Sequence variants of a minibinder against SpoT

The target was the bifunctional (p)ppGpp synthase/hydrolase SpoT.

Target sequence: MRYGEAFDEAFLFASRLHRDQTRKQSETPYITHLLAVAALVGEAGGTETEIIAALLHDAVEDQGGAPIAAEIERRFGLDVARIVLACTDTDQTPKPPWRERKAAFLERLRQSDRSVGLVVAADKLHNARSTLEELQVKGESVWEKFTTGREGSLWYYREVIDALESLPALPLLPLLEQTVDALEGWHKETLGD

Starting binder sequence: QRKFTPLQQRLRFKRIIFRAIFYGAQEKARKTKSKKKKRFYRLLARIYKPLIMIVKALLAALA

All structures and outcomes described here were computed by a prediction model rather than measured, so real binding may differ.

1. R15P/R19E scored far below the starting design. In the binder's first helix, Arg15 had formed salt bridges with target Asp162 and Glu165, and Arg19 with Asp162. The model could not place the variant reliably. Proline tends to break helices and glutamate could repel Asp162, so either mutation may have been responsible.

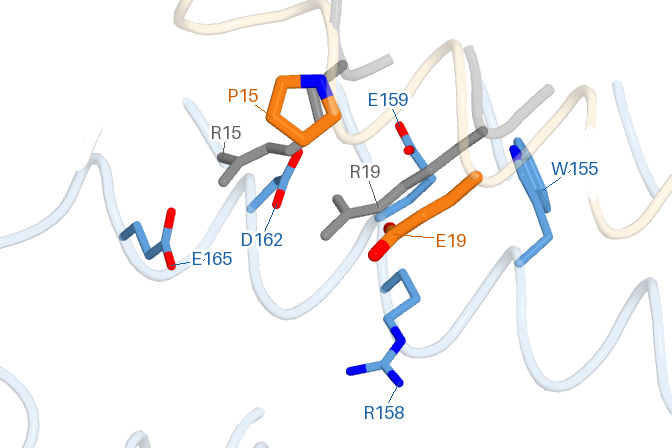
R15P/R19E laid onto the earlier pose near target Arg158, Asp162 and Glu165, with old side chains gray, new ones orange and target residues blue. Here and below, any dashes link polar atoms that lie close in one sampled model; a bond that most other predictions lack is treated as absent in the text.

2. Q1N/E27R was predicted to be strongly deleterious. Binder Gln1, in the opening loop, had hydrogen-bonded to the backbone of target Gln111 and Ser112, while Glu27 in the first helix had rested against target Glu151. Arginine might seem a better neighbor for that acid, yet no dependable complex emerged, and the effects of the two mutations could not be separated.

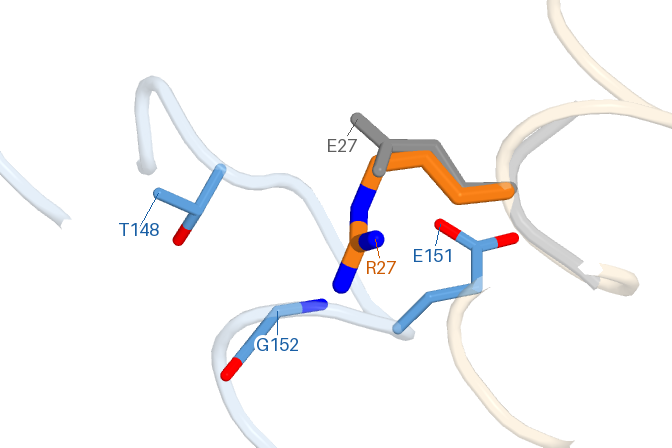
E27R laid onto the earlier pose, beside target Thr148, Glu151 and Gly152.

3. Q26I was much less likely to bind than the starting design, by the model. Gln26, in the binder's first helix, had only grazed target Arg150 and Glu151, but with isoleucine the binder's placement became uncertain. A branched, nonpolar side chain may suit that charged patch poorly, although such light contact did not explain so large a loss.

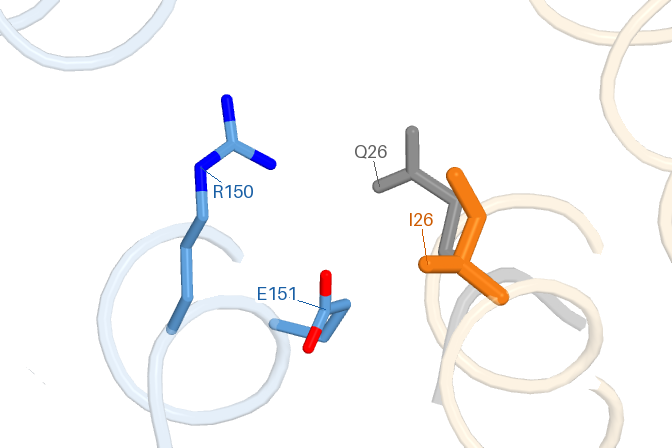
Q26I beside target Arg150 and Glu151.

4. F4G/Y23I underperformed badly in silico. Binder Phe4 had leaned on target Ser166 from the opening loop. Tyr23, in the first helix, had nestled against target Glu151, Leu154, Trp155, Arg158 and Glu184, hydrogen-bonding to the last. The variant found no convincing orientation. Losing that broad aromatic contact was a plausible cause, though glycine may also have loosened the loop.

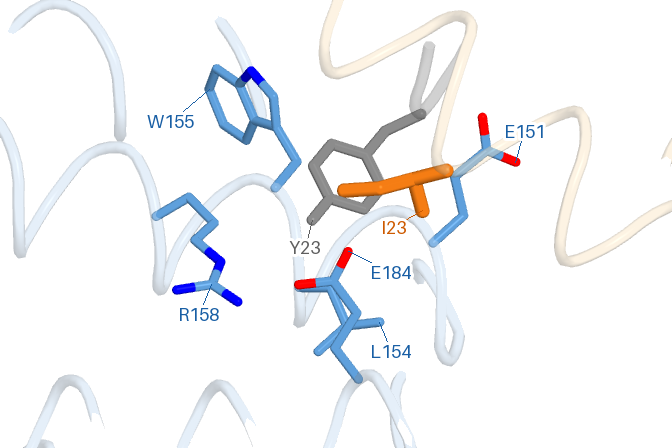
Y23I among target Glu151, Leu154, Trp155, Arg158 and Glu184.

5. R12N/E27N had far lower predicted affinity than the starting design. Arg12, in the binder's first helix, had paired with target Glu165 and hydrogen-bonded to the backbone of Asp162, and binder Glu27 had touched target Glu151. Asparagine lacks arginine's reach and charge, but with two mutations and no reliable complex, the cause stayed open.

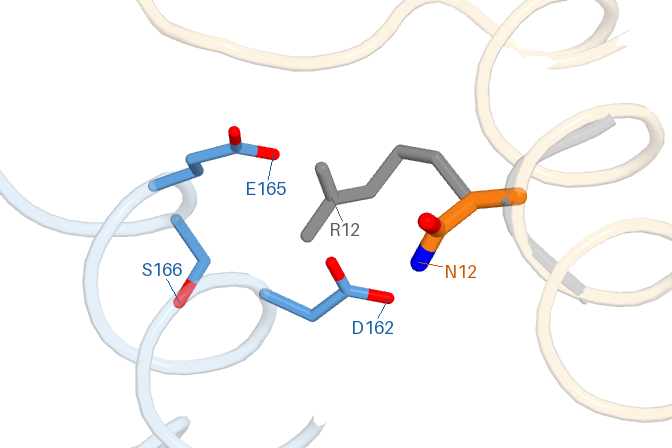
R12N laid onto the earlier pose, near target Asp162, Glu165 and Ser166.

6. R15E on its own was predicted to be highly deleterious. It put a negative charge where binder Arg15 had bridged target Asp162 and Glu165, and the model no longer settled on a binding mode. Attraction had probably turned into repulsion, suggesting that this acidic patch needed a positive partner.

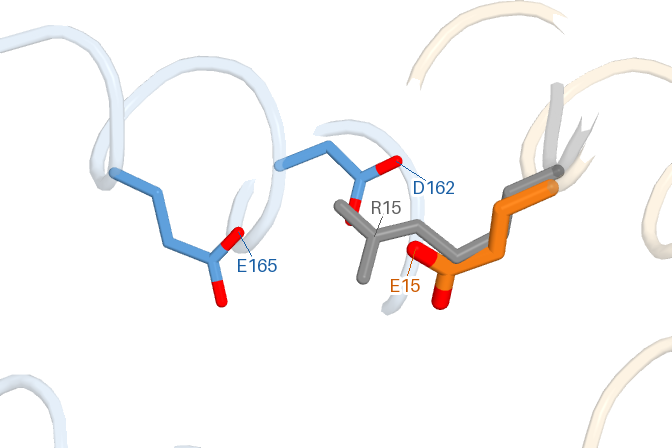
R15E laid onto the earlier pose, facing target Asp162 and Glu165.

7. R19Y outperformed the starting design in silico and became the best design so far. Binder Arg19 had formed a salt bridge with target Asp162, but also pressed against the positively charged Arg158. Tyrosine kept the packing against Arg158 and hydrogen-bonded to it, so relief from repulsion plausibly outweighed the lost bridge. Elsewhere, binder Ile16 and Phe22 gained contact with target Asp162 and Glu184, respectively. Binder Gln1 let go of target Gln111, and binder Arg12 came close to the like charge of target Arg110.

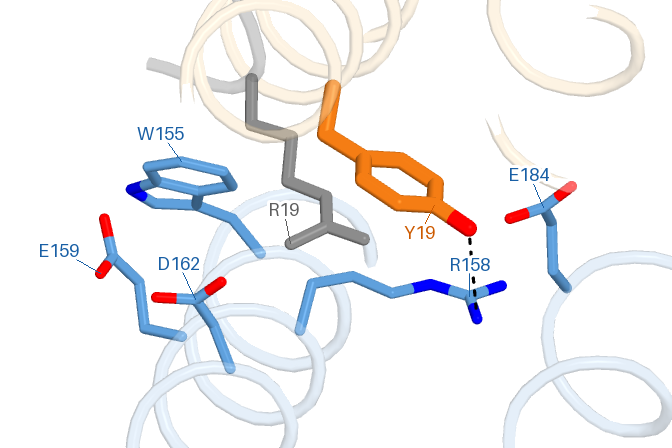
R19Y near target Trp155, Arg158 and Asp162.

8. E27L scored far below the best design so far. The binder adopted a different pose, with Leu27 against target Asp113, whereas Glu27 had lain against target Glu151. An exposed hydrophobic side chain may have encouraged the other arrangement. The contacts did not reveal why glutamate was preferred next to another acid.

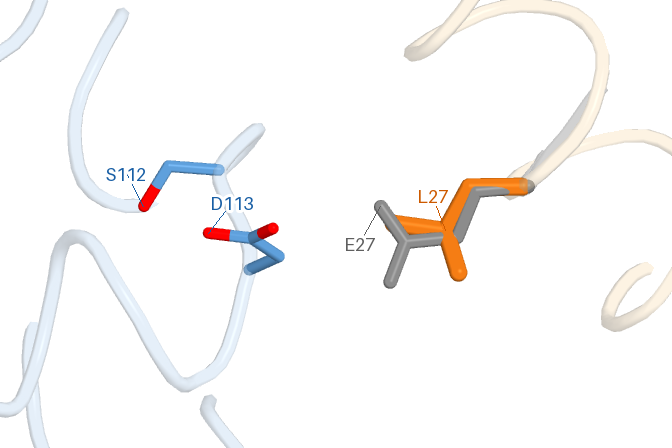
E27L near target Ser112 and Asp113, with the old binder laid onto the new pose.

9. I16R/K49R was predicted to be beneficial, and both mutations were carried forward with R19Y. In the binder's first helix, Arg16 preserved isoleucine's contact with target Asp162 and added a salt bridge to Glu159, despite lying near target Arg110. In the second helix, Lys49 had paired with target Glu184, while Arg49 found no lasting partner. The new bridge was the likelier source of the gain, but neither mutation was made alone.

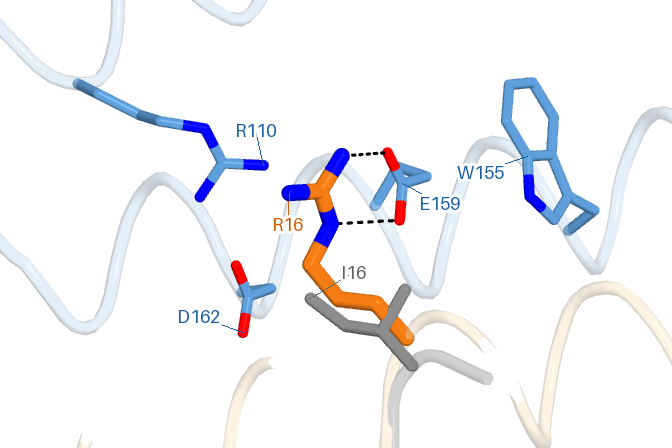
I16R among target Arg110, Trp155, Glu159 and Asp162.

10. R16H lowered predicted affinity relative to the best design so far. Binder His16 hydrogen-bonded to target Glu159, but gave up arginine's salt bridge there and its packing against Asp162. Moving the binder's charges at positions 12 and 16 clear of target Arg110 did not compensate. This suggested that a long, positive side chain suited position 16.

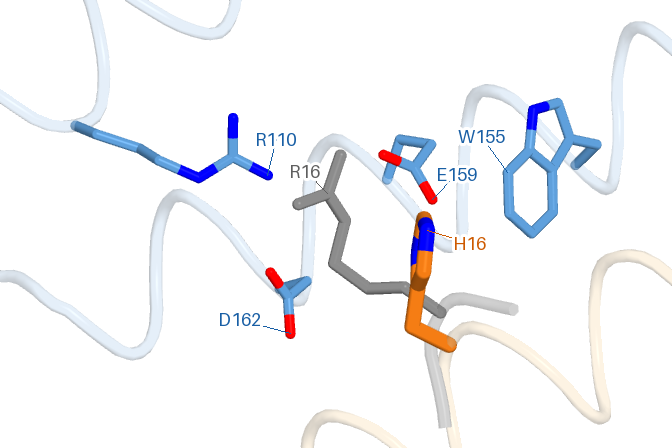
R16H among target Arg110, Trp155, Glu159 and Asp162.

11. R15K/K56R was predicted to be neutral and was not kept. Binder Lys15 retained the salt bridge to target Glu165 but not the one to Asp162. In the second helix, Arg56 paired with target Glu177 and Asp181 as lysine had, still near Arg158, and added packing against Glu177. Preserving positive charge seemed sufficient, although a small loss and gain could have cancelled.

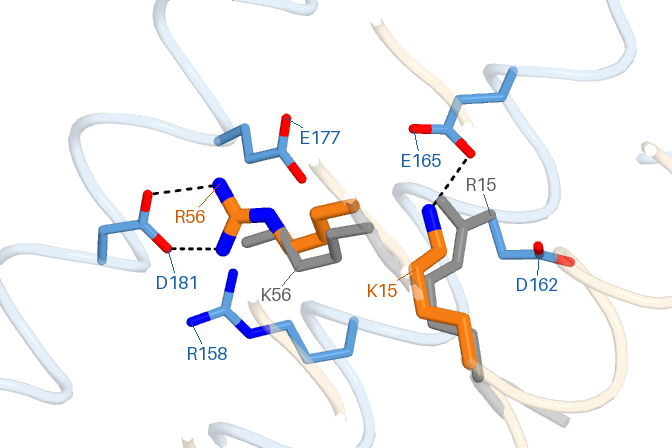
R15K/K56R with target Arg158, Asp162, Glu165, Glu177 and Asp181.

12. A20E scored level with the best design so far and was set aside. Ala20, in the binder's first helix, had just brushed target Trp155, whereas glutamate reached target Arg99 to form a salt bridge. The cost of drawing charged groups out of water may have offset that attraction.

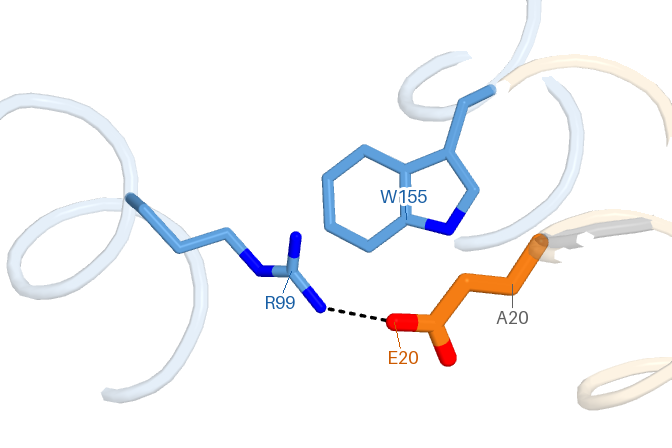
A20E beside target Arg99 and Trp155.

13. K36R left predicted affinity essentially unchanged and was not retained. Neither lysine nor arginine at this position in the binder's second helix made persistent contact with the target, so exchanging one positive side chain for another presumably had little to alter.

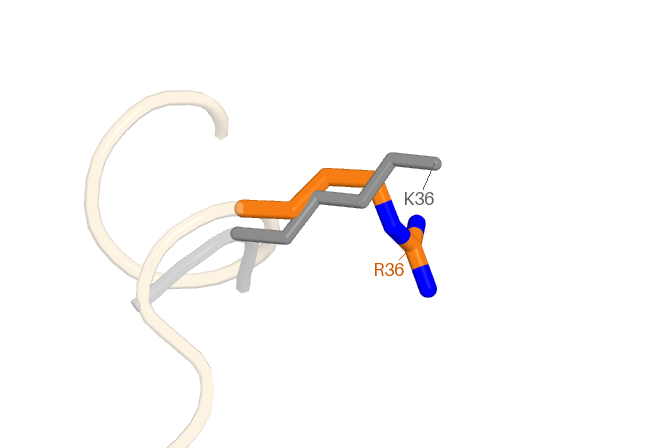
K36R, with no target residue close enough to be drawn.

14. F4Y was neutral in silico, so phenylalanine stayed. Binder Phe4 had rested on target Ser166, while tyrosine lay against Glu165 and hydrogen-bonded to its backbone. Meanwhile, binder Arg2 lost its own bond to that backbone and its contact with target Leu167. The loop appeared to have traded interactions of similar worth.

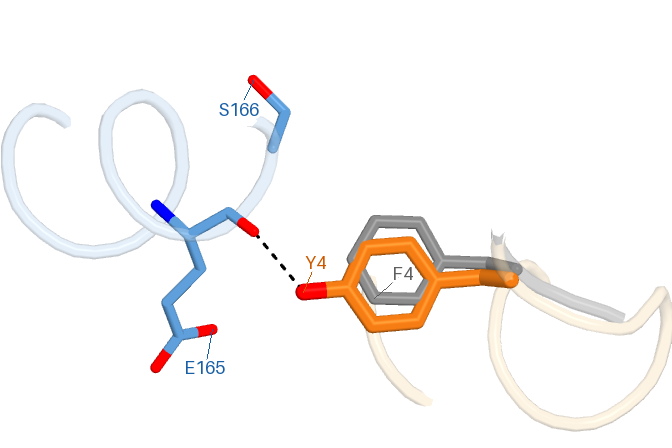
F4Y beside target Glu165 and Ser166.

15. R12N/R15E was far less likely to bind than the best design so far, by the model. Both binder arginines had formed salt bridges with target Asp162 and Glu165, and without them no trustworthy complex was predicted. The charge reversal had already been damaging alone in variant 6, so the contribution of R12N remained unknown.

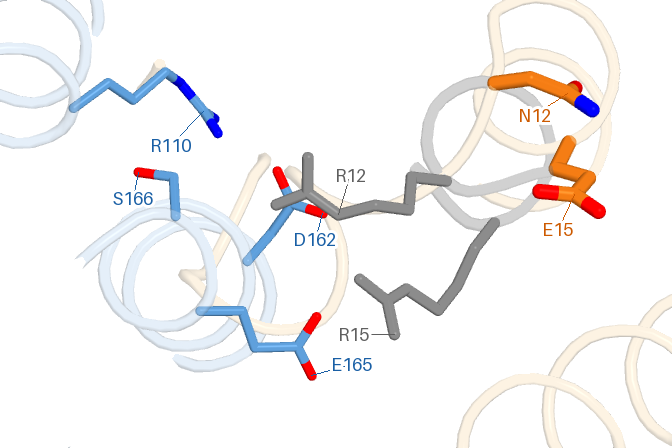
R12N/R15E laid onto the earlier pose, near target Arg110, Asp162 and Glu165.

16. Y19Q/Y23A was predicted to be severely deleterious. Both binder tyrosines had packed against target Arg158 and hydrogen-bonded to it, and Tyr23 had also covered the surface around target Leu154, Trp155 and Glu184. The model could not position the variant with any certainty, probably because glutamine and alanine could not replace the broad faces of the rings.

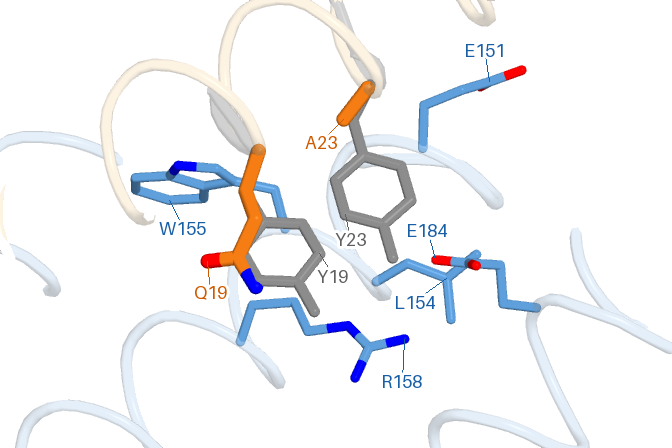
Y19Q/Y23A laid onto the earlier pose, near target Leu154, Trp155, Arg158 and Glu184.

17. R2Q/Y19D scored far below the best design so far. In the binder's loop, Gln2 kept arginine's packing and backbone pairing with target Ser166, but lost the contacts with Glu165 and Leu167. Binder Asp19 still touched target Arg158, without tyrosine's hydrogen bond and without a salt bridge, despite the opposite charges. Aspartate may have been too short, or too near the target's acids, though the loop mutation could also have contributed.

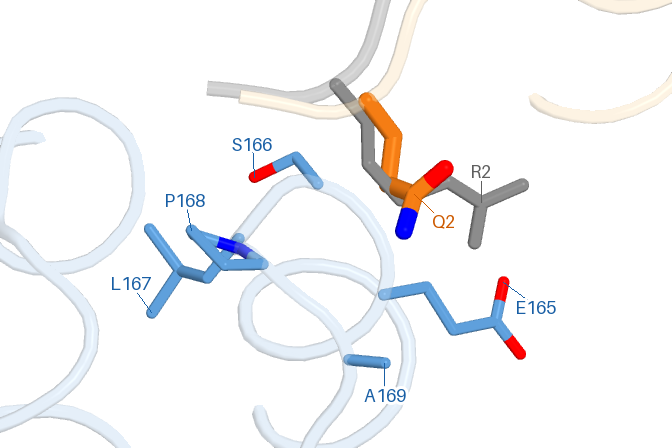
R2Q near target Glu165, Ser166 and Leu167.

18. F4R/R16Q underperformed the best design so far in silico. Binder Arg4 exchanged phenylalanine's packing against target Ser166 for a hydrogen bond to the Glu165 backbone. Binder Arg2 lost its hold on both residues, although binder Arg12 gained a bond to Ser166. Binder Gln16 stayed against target Asp162 and hydrogen-bonded to Glu159 and the Arg158 backbone, but lacked arginine's salt bridge. Either the missing charge or the rearranged loop could have accounted for the decline.

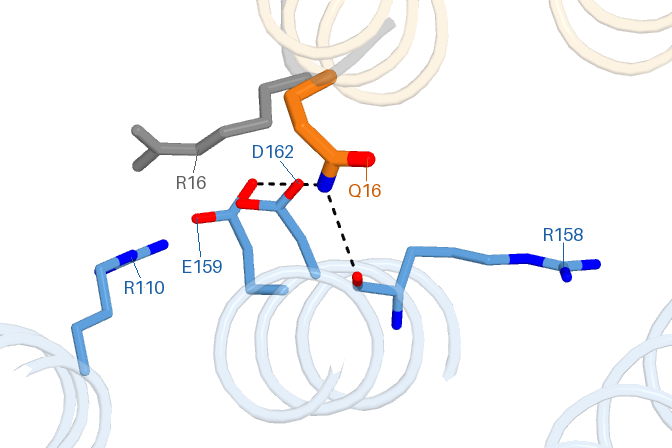
R16Q among target Arg110, Arg158, Glu159 and Asp162.

The best design overall was variant 9, which carried I16R/R19Y/K49R and scored far above the starting design, with a confidently predicted interface.

Final sequence: QRKFTPLQQRLRFKRRIFYAIFYGAQEKARKTKSKKKKRFYRLLARIYRPLIMIVKALLAALA

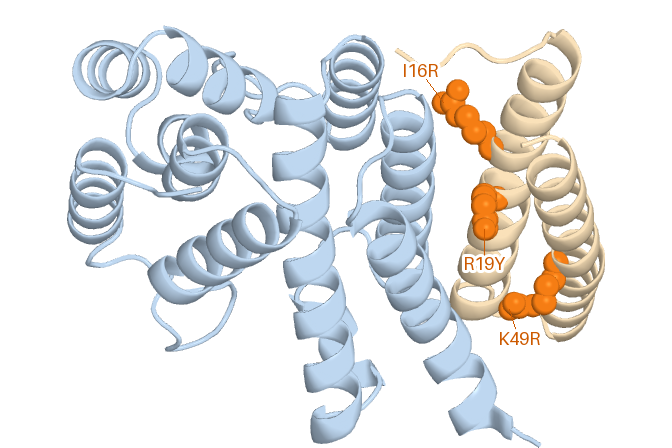
The whole final complex, with the target pale blue, the binder pale orange and the side chains of I16R/R19Y/K49R as orange spheres.

Against this target, the predictions favored a binder helix combining positive and aromatic side chains. Long, basic residues at binder positions 12, 15 and 16 met target Glu159, Asp162 and Glu165, with the most direct evidence at 15 and 16. Beside target Arg158, tyrosine was preferred to arginine at binder position 19, and binder Tyr23 supplied broad packing around target Leu154 and Trp155. At the edges, binder Arg30 paired with target Glu151, a basic residue at binder position 56 met target Glu177 and Asp181, and the binder's loop held the region around target Ser166 through Arg2 and an aromatic residue at position 4.

The predictions disfavored an acid at binder position 15, histidine at 16, and hydrophobic replacements for Gln26, which hydrogen-bonded to target Arg150 in the final design, or for Glu27. Variants that removed either interface tyrosine also scored poorly, although each carried a second mutation. Extra salt bridges or hydrogen bonds did not reliably help: the model favored keeping positive charge opposite the target's acidic patch and tyrosine rings against its Arg158.